Q: An arginine on a target loop lies at the heart of this site. The target is a type II toxin-antitoxin system toxin of the PemK/MazF family, and the binder is a 75-residue minibinder.

Target: MRGEVFRLRASRGSRGHEQSGSRYAVVVQSDQLPLSTWVVAPTSTSARPASFRPEVAIGGVSTRVLAEQAAAVDPGRLGKSVGFLGFDEMHRVDAAMRIVFAL

Starting binder: SREERRRRGLEAMRELLAELRELREADVSDAERARRADRYMIKRVPDYDAADPEDDPELNALYDEAYELLMEARS

Here is the predicted structure of the unmutated complex.
């Protein structure tokens, strides 16, 4: 569902020691859109700050949602759900998506 | 190559800084200034990220300055 947070499996070619940490994906597509792939925005704790990279808390750890890297992914790339972003957090993600899409 | 990606990242950050410095002096509304700053940043961040900047002091310093100018433009 929109705002739901999933663990994101490491991409092919990533180094193991750098991949040992978890990354997450936030669902950003409309709940009314029944797709075979899901549009998600990844998170990163190491990403540099920007106006389109809102900070959120996942599992009590602060991270940034990389709105500019939102992409359609195969659901098989997603691990377990770890919950949902709060309303204020998702509102900031919405603002970031408007920046990225020039809306 | 890694060397080419680093070169492109440095170029992108220098161009970003030039654009943000010009924007500081532009005669535009606060809303337009913020919008342009966001657009410049979005345009250049991919080349910065592709340069693998984590342990690169020069790239990091350029990003730090760009971020300060971005926040100024949005203030």
């Amino acid at each position: 569902m929109r705002g739901e947070v999933f663990r994101l499996r490491a991409s092919r070619g990533s180094r193991g020691h750098e991949q040992s940490g978890s990354r997450y994906a936030v669902v950003v597509q409309s709940d009314q859109l029944p797709l075979s792939t899901w549009v998600v925005a990844p998170t990163s704790t190491s990403a540099r700050p920007a106006s389109f990279r809102p900070e959120v808390a996942i599992g009590g750890v602060s991270t940034r949602v990389l709105a500019e890297q939102a992409a359609a992914v195969d659901p098989g790339r997603l691990g377990k759900s770890v919950g949902f972003l709060g309303f204020d957090e998702m509102h900031r993600v919405d603002a970031a998506m408007r920046i990225v899409f020039a809306l | 190559s890694r060397e080419e990606r680093r070169r492109r990242g440095l170029e992108a950050m220098r161009e970003l800084l030039a654009e943000l410095r010009e924007l500081r002096e532009a005669d535009v509304s606060d809303a337009e200034r913020a919008r342009r700053a966001d657009r410049y940043m979005i345009k250049r961040v991919p080349d910065y990220d592709a340069a693998d900047p984590e342990d690169d002091p020069e790239l990091n310093a350029l990003y730090d300055e760009a971020y300060e100018l971005l926040m100024e433009a949005r203030s």

How do they meet?

A: All structures and binding effects here are computed, and none is measured. That arginine, target R48, is surrounded by binder Y48, N60, Y63 and D64. Binder helix 2 also covers target F52 and I99, while helix 3 follows the target loop from P49 to S51. Each mutant is compared with the parent, the best binder so far.

Q: What do D38→N, I42→V and D49→V do in helix 2?

A: Predicted binding is much weaker, and no reliable pose emerges. In the parent, D38 hydrogen-bonds to target S51, I42 rests on target F52 and I99, and D49 forms a salt bridge with target R53. Losing charge or hydrophobic bulk could each matter.

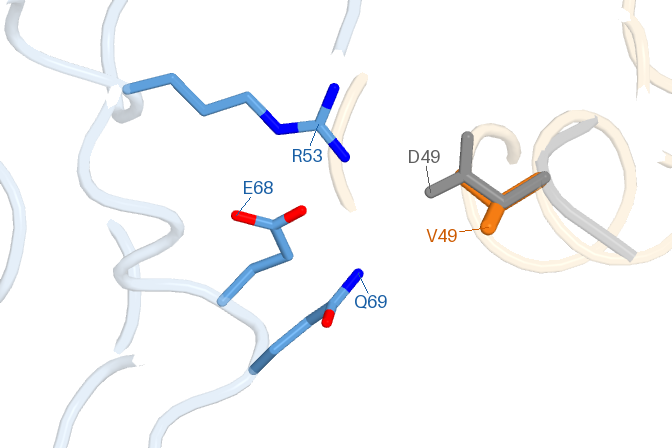
D49→V near target R53, E68 and Q69, overlaid on the parent's pose, with the old side chain gray, the new orange and target residues blue. Dashes in these pictures mark polar contacts in a single prediction; a bond that most other predictions lack is treated as absent in the text.

Q: And M41→W, Y67→W and M71→H?

A: This mutant is predicted to bind far more weakly, with uncertain placement. M41 in helix 2 lies against target F52, and Y67 in helix 3 against target P49 and A50. Tryptophans may be too bulky there. M71 has no lasting contact.

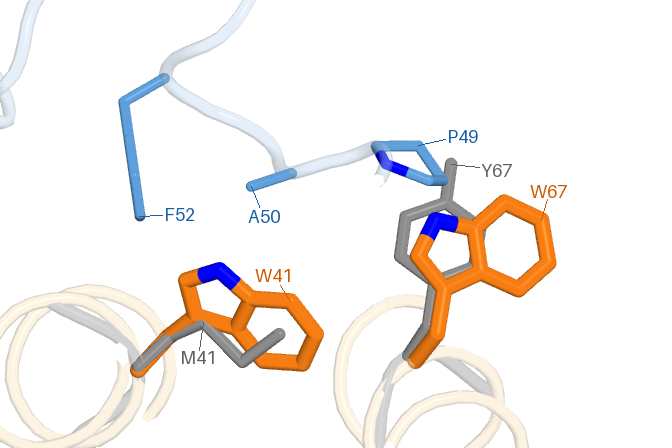
Y67→W and M41→W by target P49, A50 and F52, overlaid on the parent's pose.

Q: What about M41→A, D64→E and R74→H?

A: Predicted binding is much weaker, and the pose is unresolved. Alanine offers target F52 less surface, glutamate lengthens the side chain that pairs with target R48, and histidine may not reach target S51 as R74 does from helix 3.

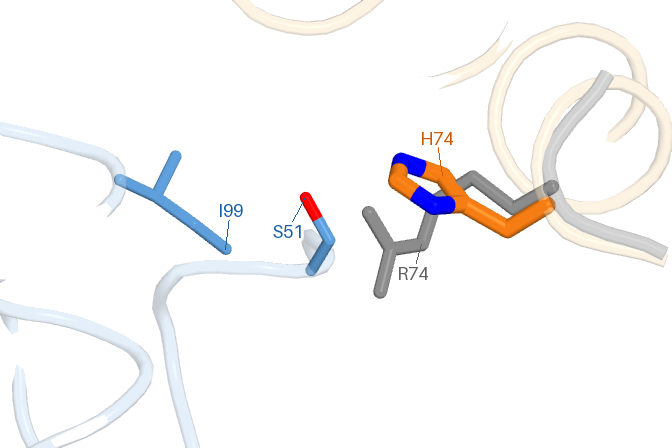
R74→H near target S51 and I99, overlaid on the parent's pose.

Q: A18→S in helix 1, with A31→E in helix 2?

A: The mutant is predicted to bind more tightly and becomes the parent. Neither position holds a steady target contact before or after, so contacts do not explain the gain.

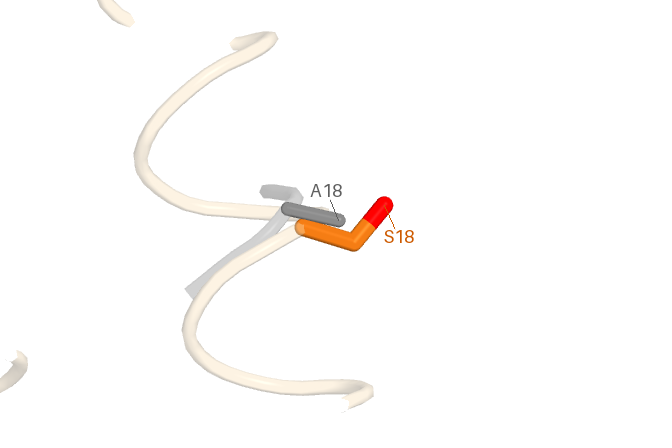
A18→S, with no target residue near enough to draw.

Q: R39→Q and V45→I, both in helix 2?

A: Predicted binding is far weaker. Q39 hydrogen-bonds to the backbone of target I99, and I45 settles against target F52, where the old residues only grazed the target. But binder Y48 and N60 lose their hydrogen bonds to target R48, which now engages binder A51 and D52. Binder Y48 also replaces Y63 in bonding to the backbone of target P49. This rearrangement may outweigh the gains.

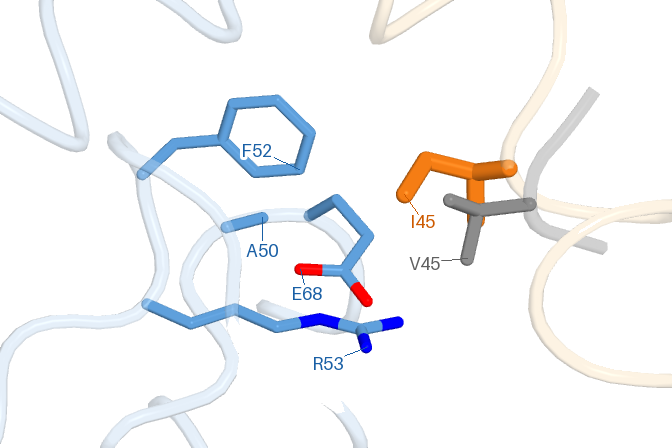
V45→I among target A50, F52, R53 and E68.

Q: V45→I with Y48→N and L70→Y?

A: This one is predicted to bind much more weakly and has no dependable pose. Asparagine removes the helix 2 ring that lies against target R48 and hydrogen-bonds to it. Tyrosine adds bulk in helix 3, where L70 only skims target A50 and S51.

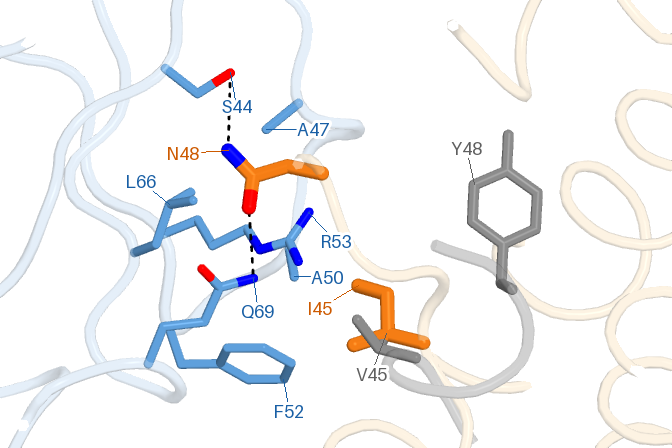
V45→I and Y48→N near target A50, F52, R53 and Q69.

Q: I42→E, V45→E and A50→P?

A: Predicted binding becomes much weaker, with no settled pose. The glutamates would bring charge toward hydrophobic target F52 and I99 and acidic target E68. Proline could also distort helix 2.

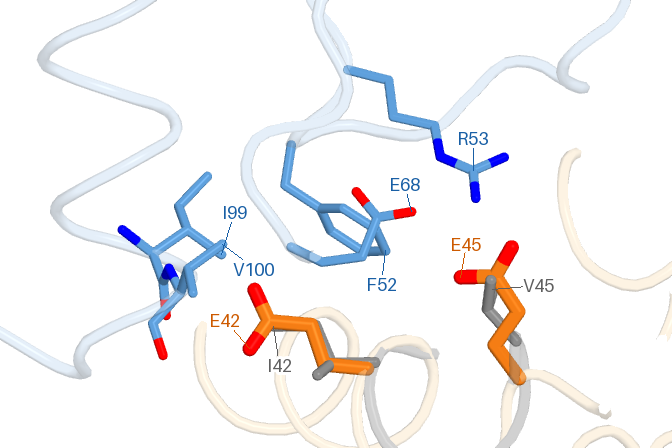
I42→E and V45→E by target F52, E68 and I99, overlaid on the parent's pose.

Q: V45→L, Y67→F and R74→Q?

A: The prediction is far weaker binding, without a trustworthy pose. Leucine changes the branching beside target F52, phenylalanine drops a hydroxyl near target P49, and glutamine shortens the side chain against target S51. Their effects cannot be separated.

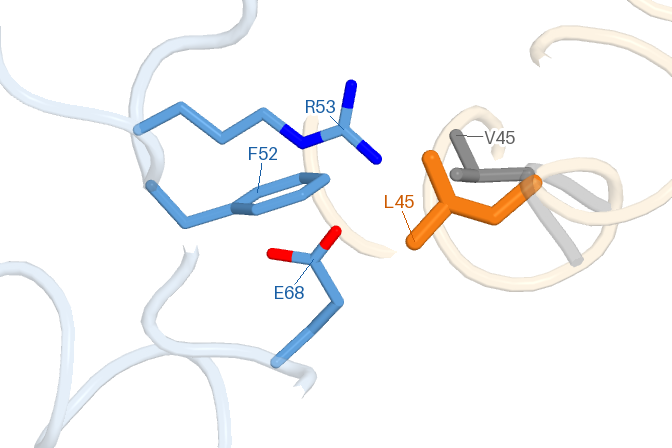
V45→L near target F52, R53 and E68.

Q: D49→Y, A50→Q and Y63→D?

A: The mutant is predicted to bind far more weakly, and its position is unclear. It gives up the charge that pairs with target R53. It also loses Y63 in helix 3, which leans on target R48 and hydrogen-bonds to the backbone of target P49. Binder A50 only brushes target H17.

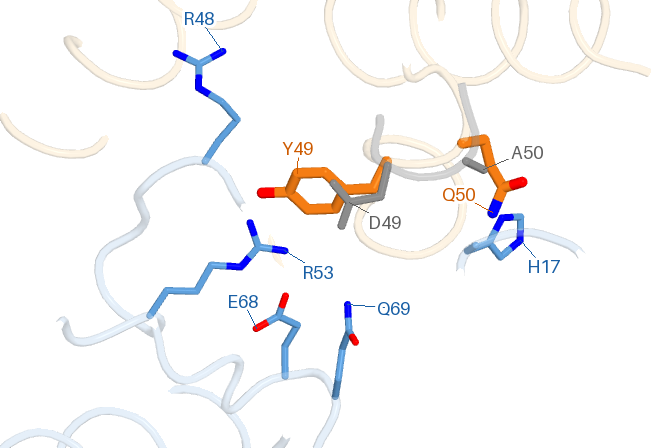
D49→Y and A50→Q near target H17, R48 and R53, overlaid on the parent's pose.

Q: Y48→L, plus E54→Q in a loop?

A: Much weaker binding is predicted, with no reliable pose. E54 has no steady contact, so suspicion falls on Y48→L. Leucine offers target R48 neither an aromatic face nor a hydroxyl.

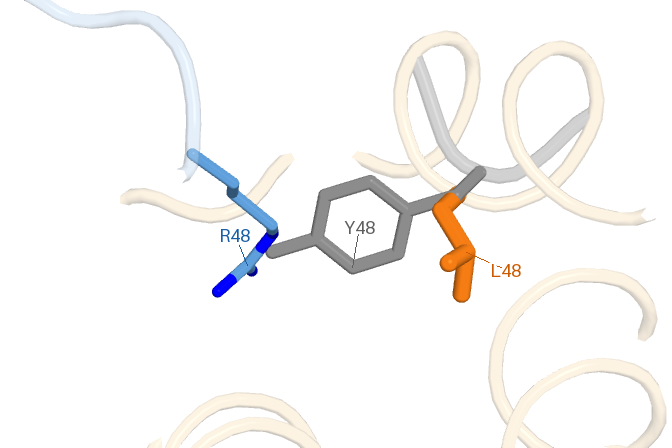
Y48→L beside target R48.

Q: R39→N and Y67→F?

A: Predicted binding is weaker. F67 still lies against target P49 and A50, while N39 loses arginine's faint touch on target A102. These small differences do not clearly account for the result.

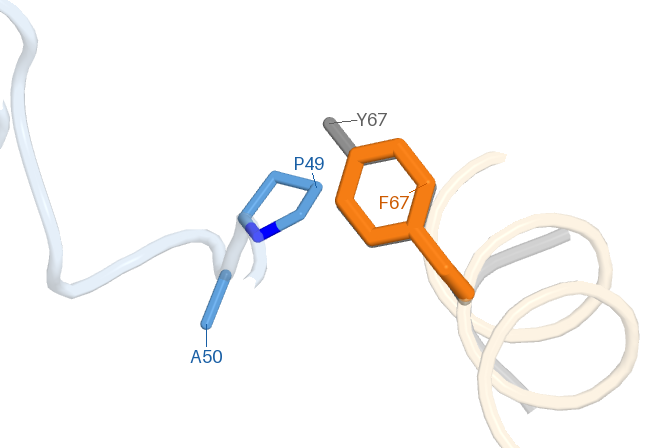
Y67→F beside target P49 and A50.

Q: R21→E in helix 1, with I42→L and R44→Y in helix 2?

A: Predicted binding is stronger, and this mutant is the new parent. L42 keeps isoleucine's contacts with target F52 and I99 and also reaches target V100. Fuller coverage of that hydrophobic patch is a plausible cause, though E21 and Y44, without steady contacts, could contribute indirectly.

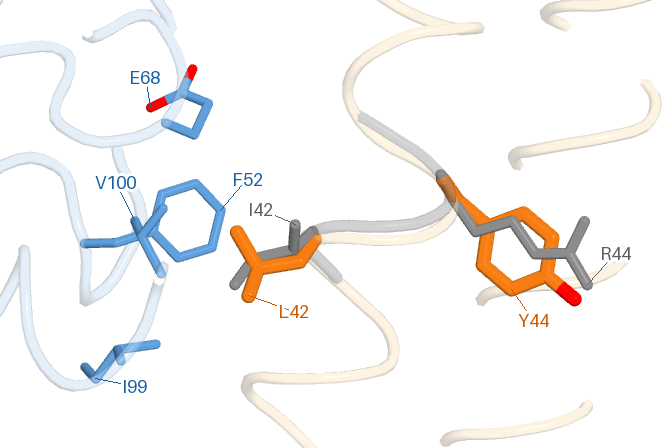
I42→L and R44→Y near target F52, E68, I99 and V100.

Q: D38→T, M41→W and N60→Y?

A: The mutant is predicted to bind much more weakly, and its pose is uncertain. The edits put at risk D38's hydrogen bond to target S51 and N60's to target R48, while tryptophan may crowd target F52.

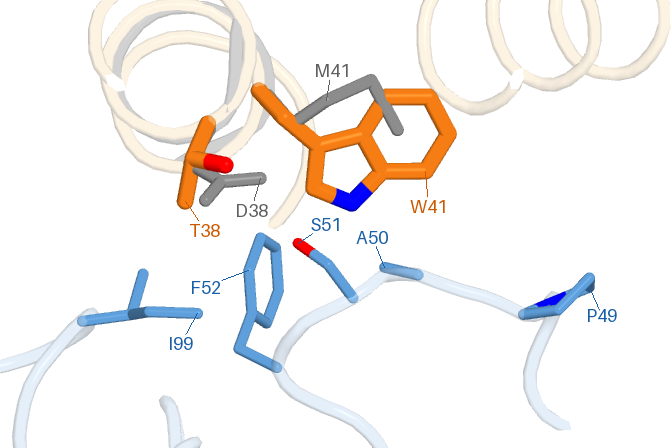
D38→T and M41→W by target S51, F52 and I99, overlaid on the parent's pose.

Q: D38→E and A50→E?

A: Predicted binding is far weaker, with no convincing pose. Glutamate keeps D38's charge, but its length may spoil the fit against target S51 and I99. Binder A50 has no steady contact, yet added charge there could also matter.

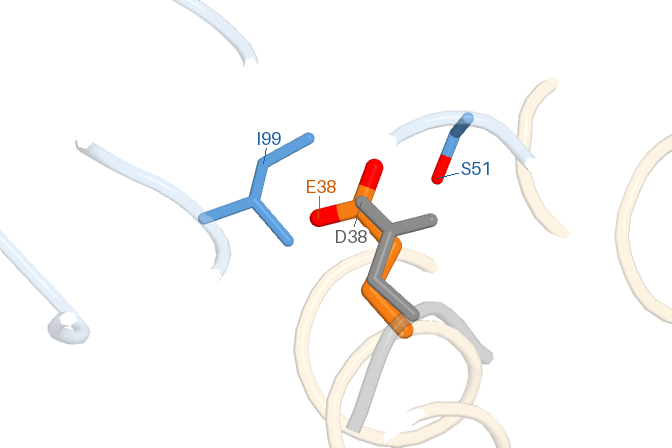
D38→E beside target S51 and I99.

Q: Y67→G and L70→T in helix 3?

A: This mutant is predicted to bind far more weakly. Y67's packing against target P49 disappears, as does L70's light contact with target A50 and S51. Glycine also tends to loosen helices.

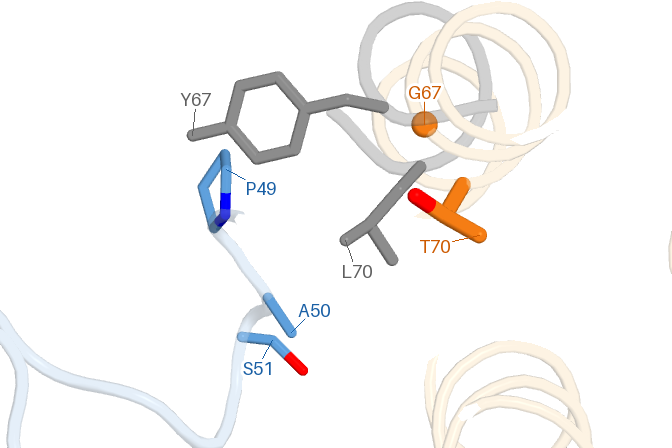
Y67→G and L70→T near target P49, A50 and S51.

Q: R39→Q and V45→I, now with A61→R in helix 3?

A: Tighter binding is predicted, and all three edits carry forward. Q39 gains the hydrogen bond to the backbone of target I99, and I45 packs against target F52 and R53, which valine only grazes. This time the contacts around target R48 hold. R61 makes no steady contact, and the parent has changed since the pair first appeared, so either difference could explain the reversal.

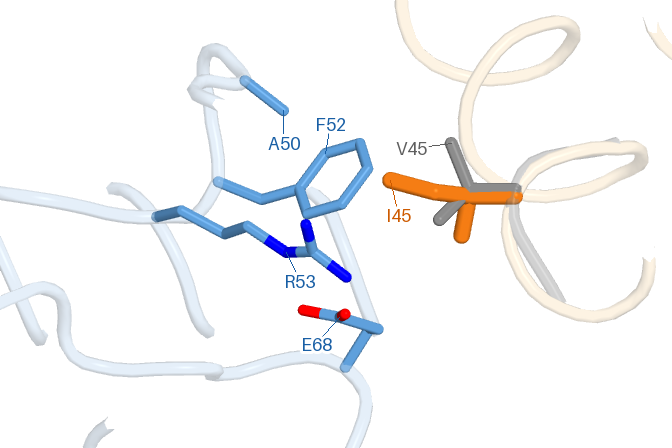
V45→I among target A50, F52, R53 and E68.

Q: D49→N and R74→F?

A: Predicted binding is much weaker. Neutral N49 avoids the like charge of target E68 but forfeits the salt bridge with target R53. F74 loses contact with target S51, and binder I45 no longer packs against target R53. New packing of binder N60 on target R48 apparently cannot compensate.

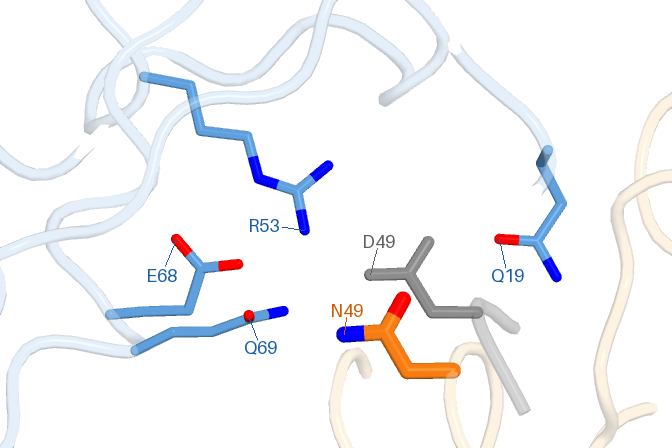
D49→N near target Q19, R53, E68 and Q69.

Q: Which design is best overall?

A: The one carrying A18→S, R21→E, A31→E, R39→Q, I42→L, R44→Y, V45→I and A61→R. It is predicted to bind much more tightly than the start, with a confidently modelled interface.

Final binder: SREERRRRGLEAMRELLSELEELREADVSDEERARRADQYMLKYIPDYDAADPEDDPELNRLYDEAYELLMEARS

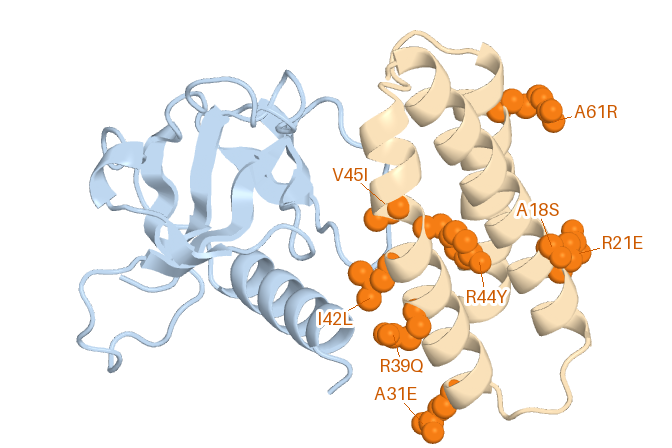
The final complex, with the target pale blue, the binder pale orange and side chains that differ from the start as orange spheres.

Q: What does this target want from a binder?

A: The predictions favor surrounding target R48 with binder tyrosines at 48 and 63, polar N60 and acidic D64, and pairing binder D49 with target R53. They favor medium-sized hydrophobic side chains over the patch formed by target F52, I99 and V100: binder M41, L42 and, in the right background, I45, with Q39 bonding to the backbone of target I99. Binder D38 and R74 meet target S51, and binder Y67 covers target P49.

The edits come in groups, so individual preferences remain inferences. The predictions argue against charge on the hydrophobic patch, tryptophan at binder 41, removing the binder's rings at 48, 63 or 67, and replacing its interface aspartates, even with similar residues.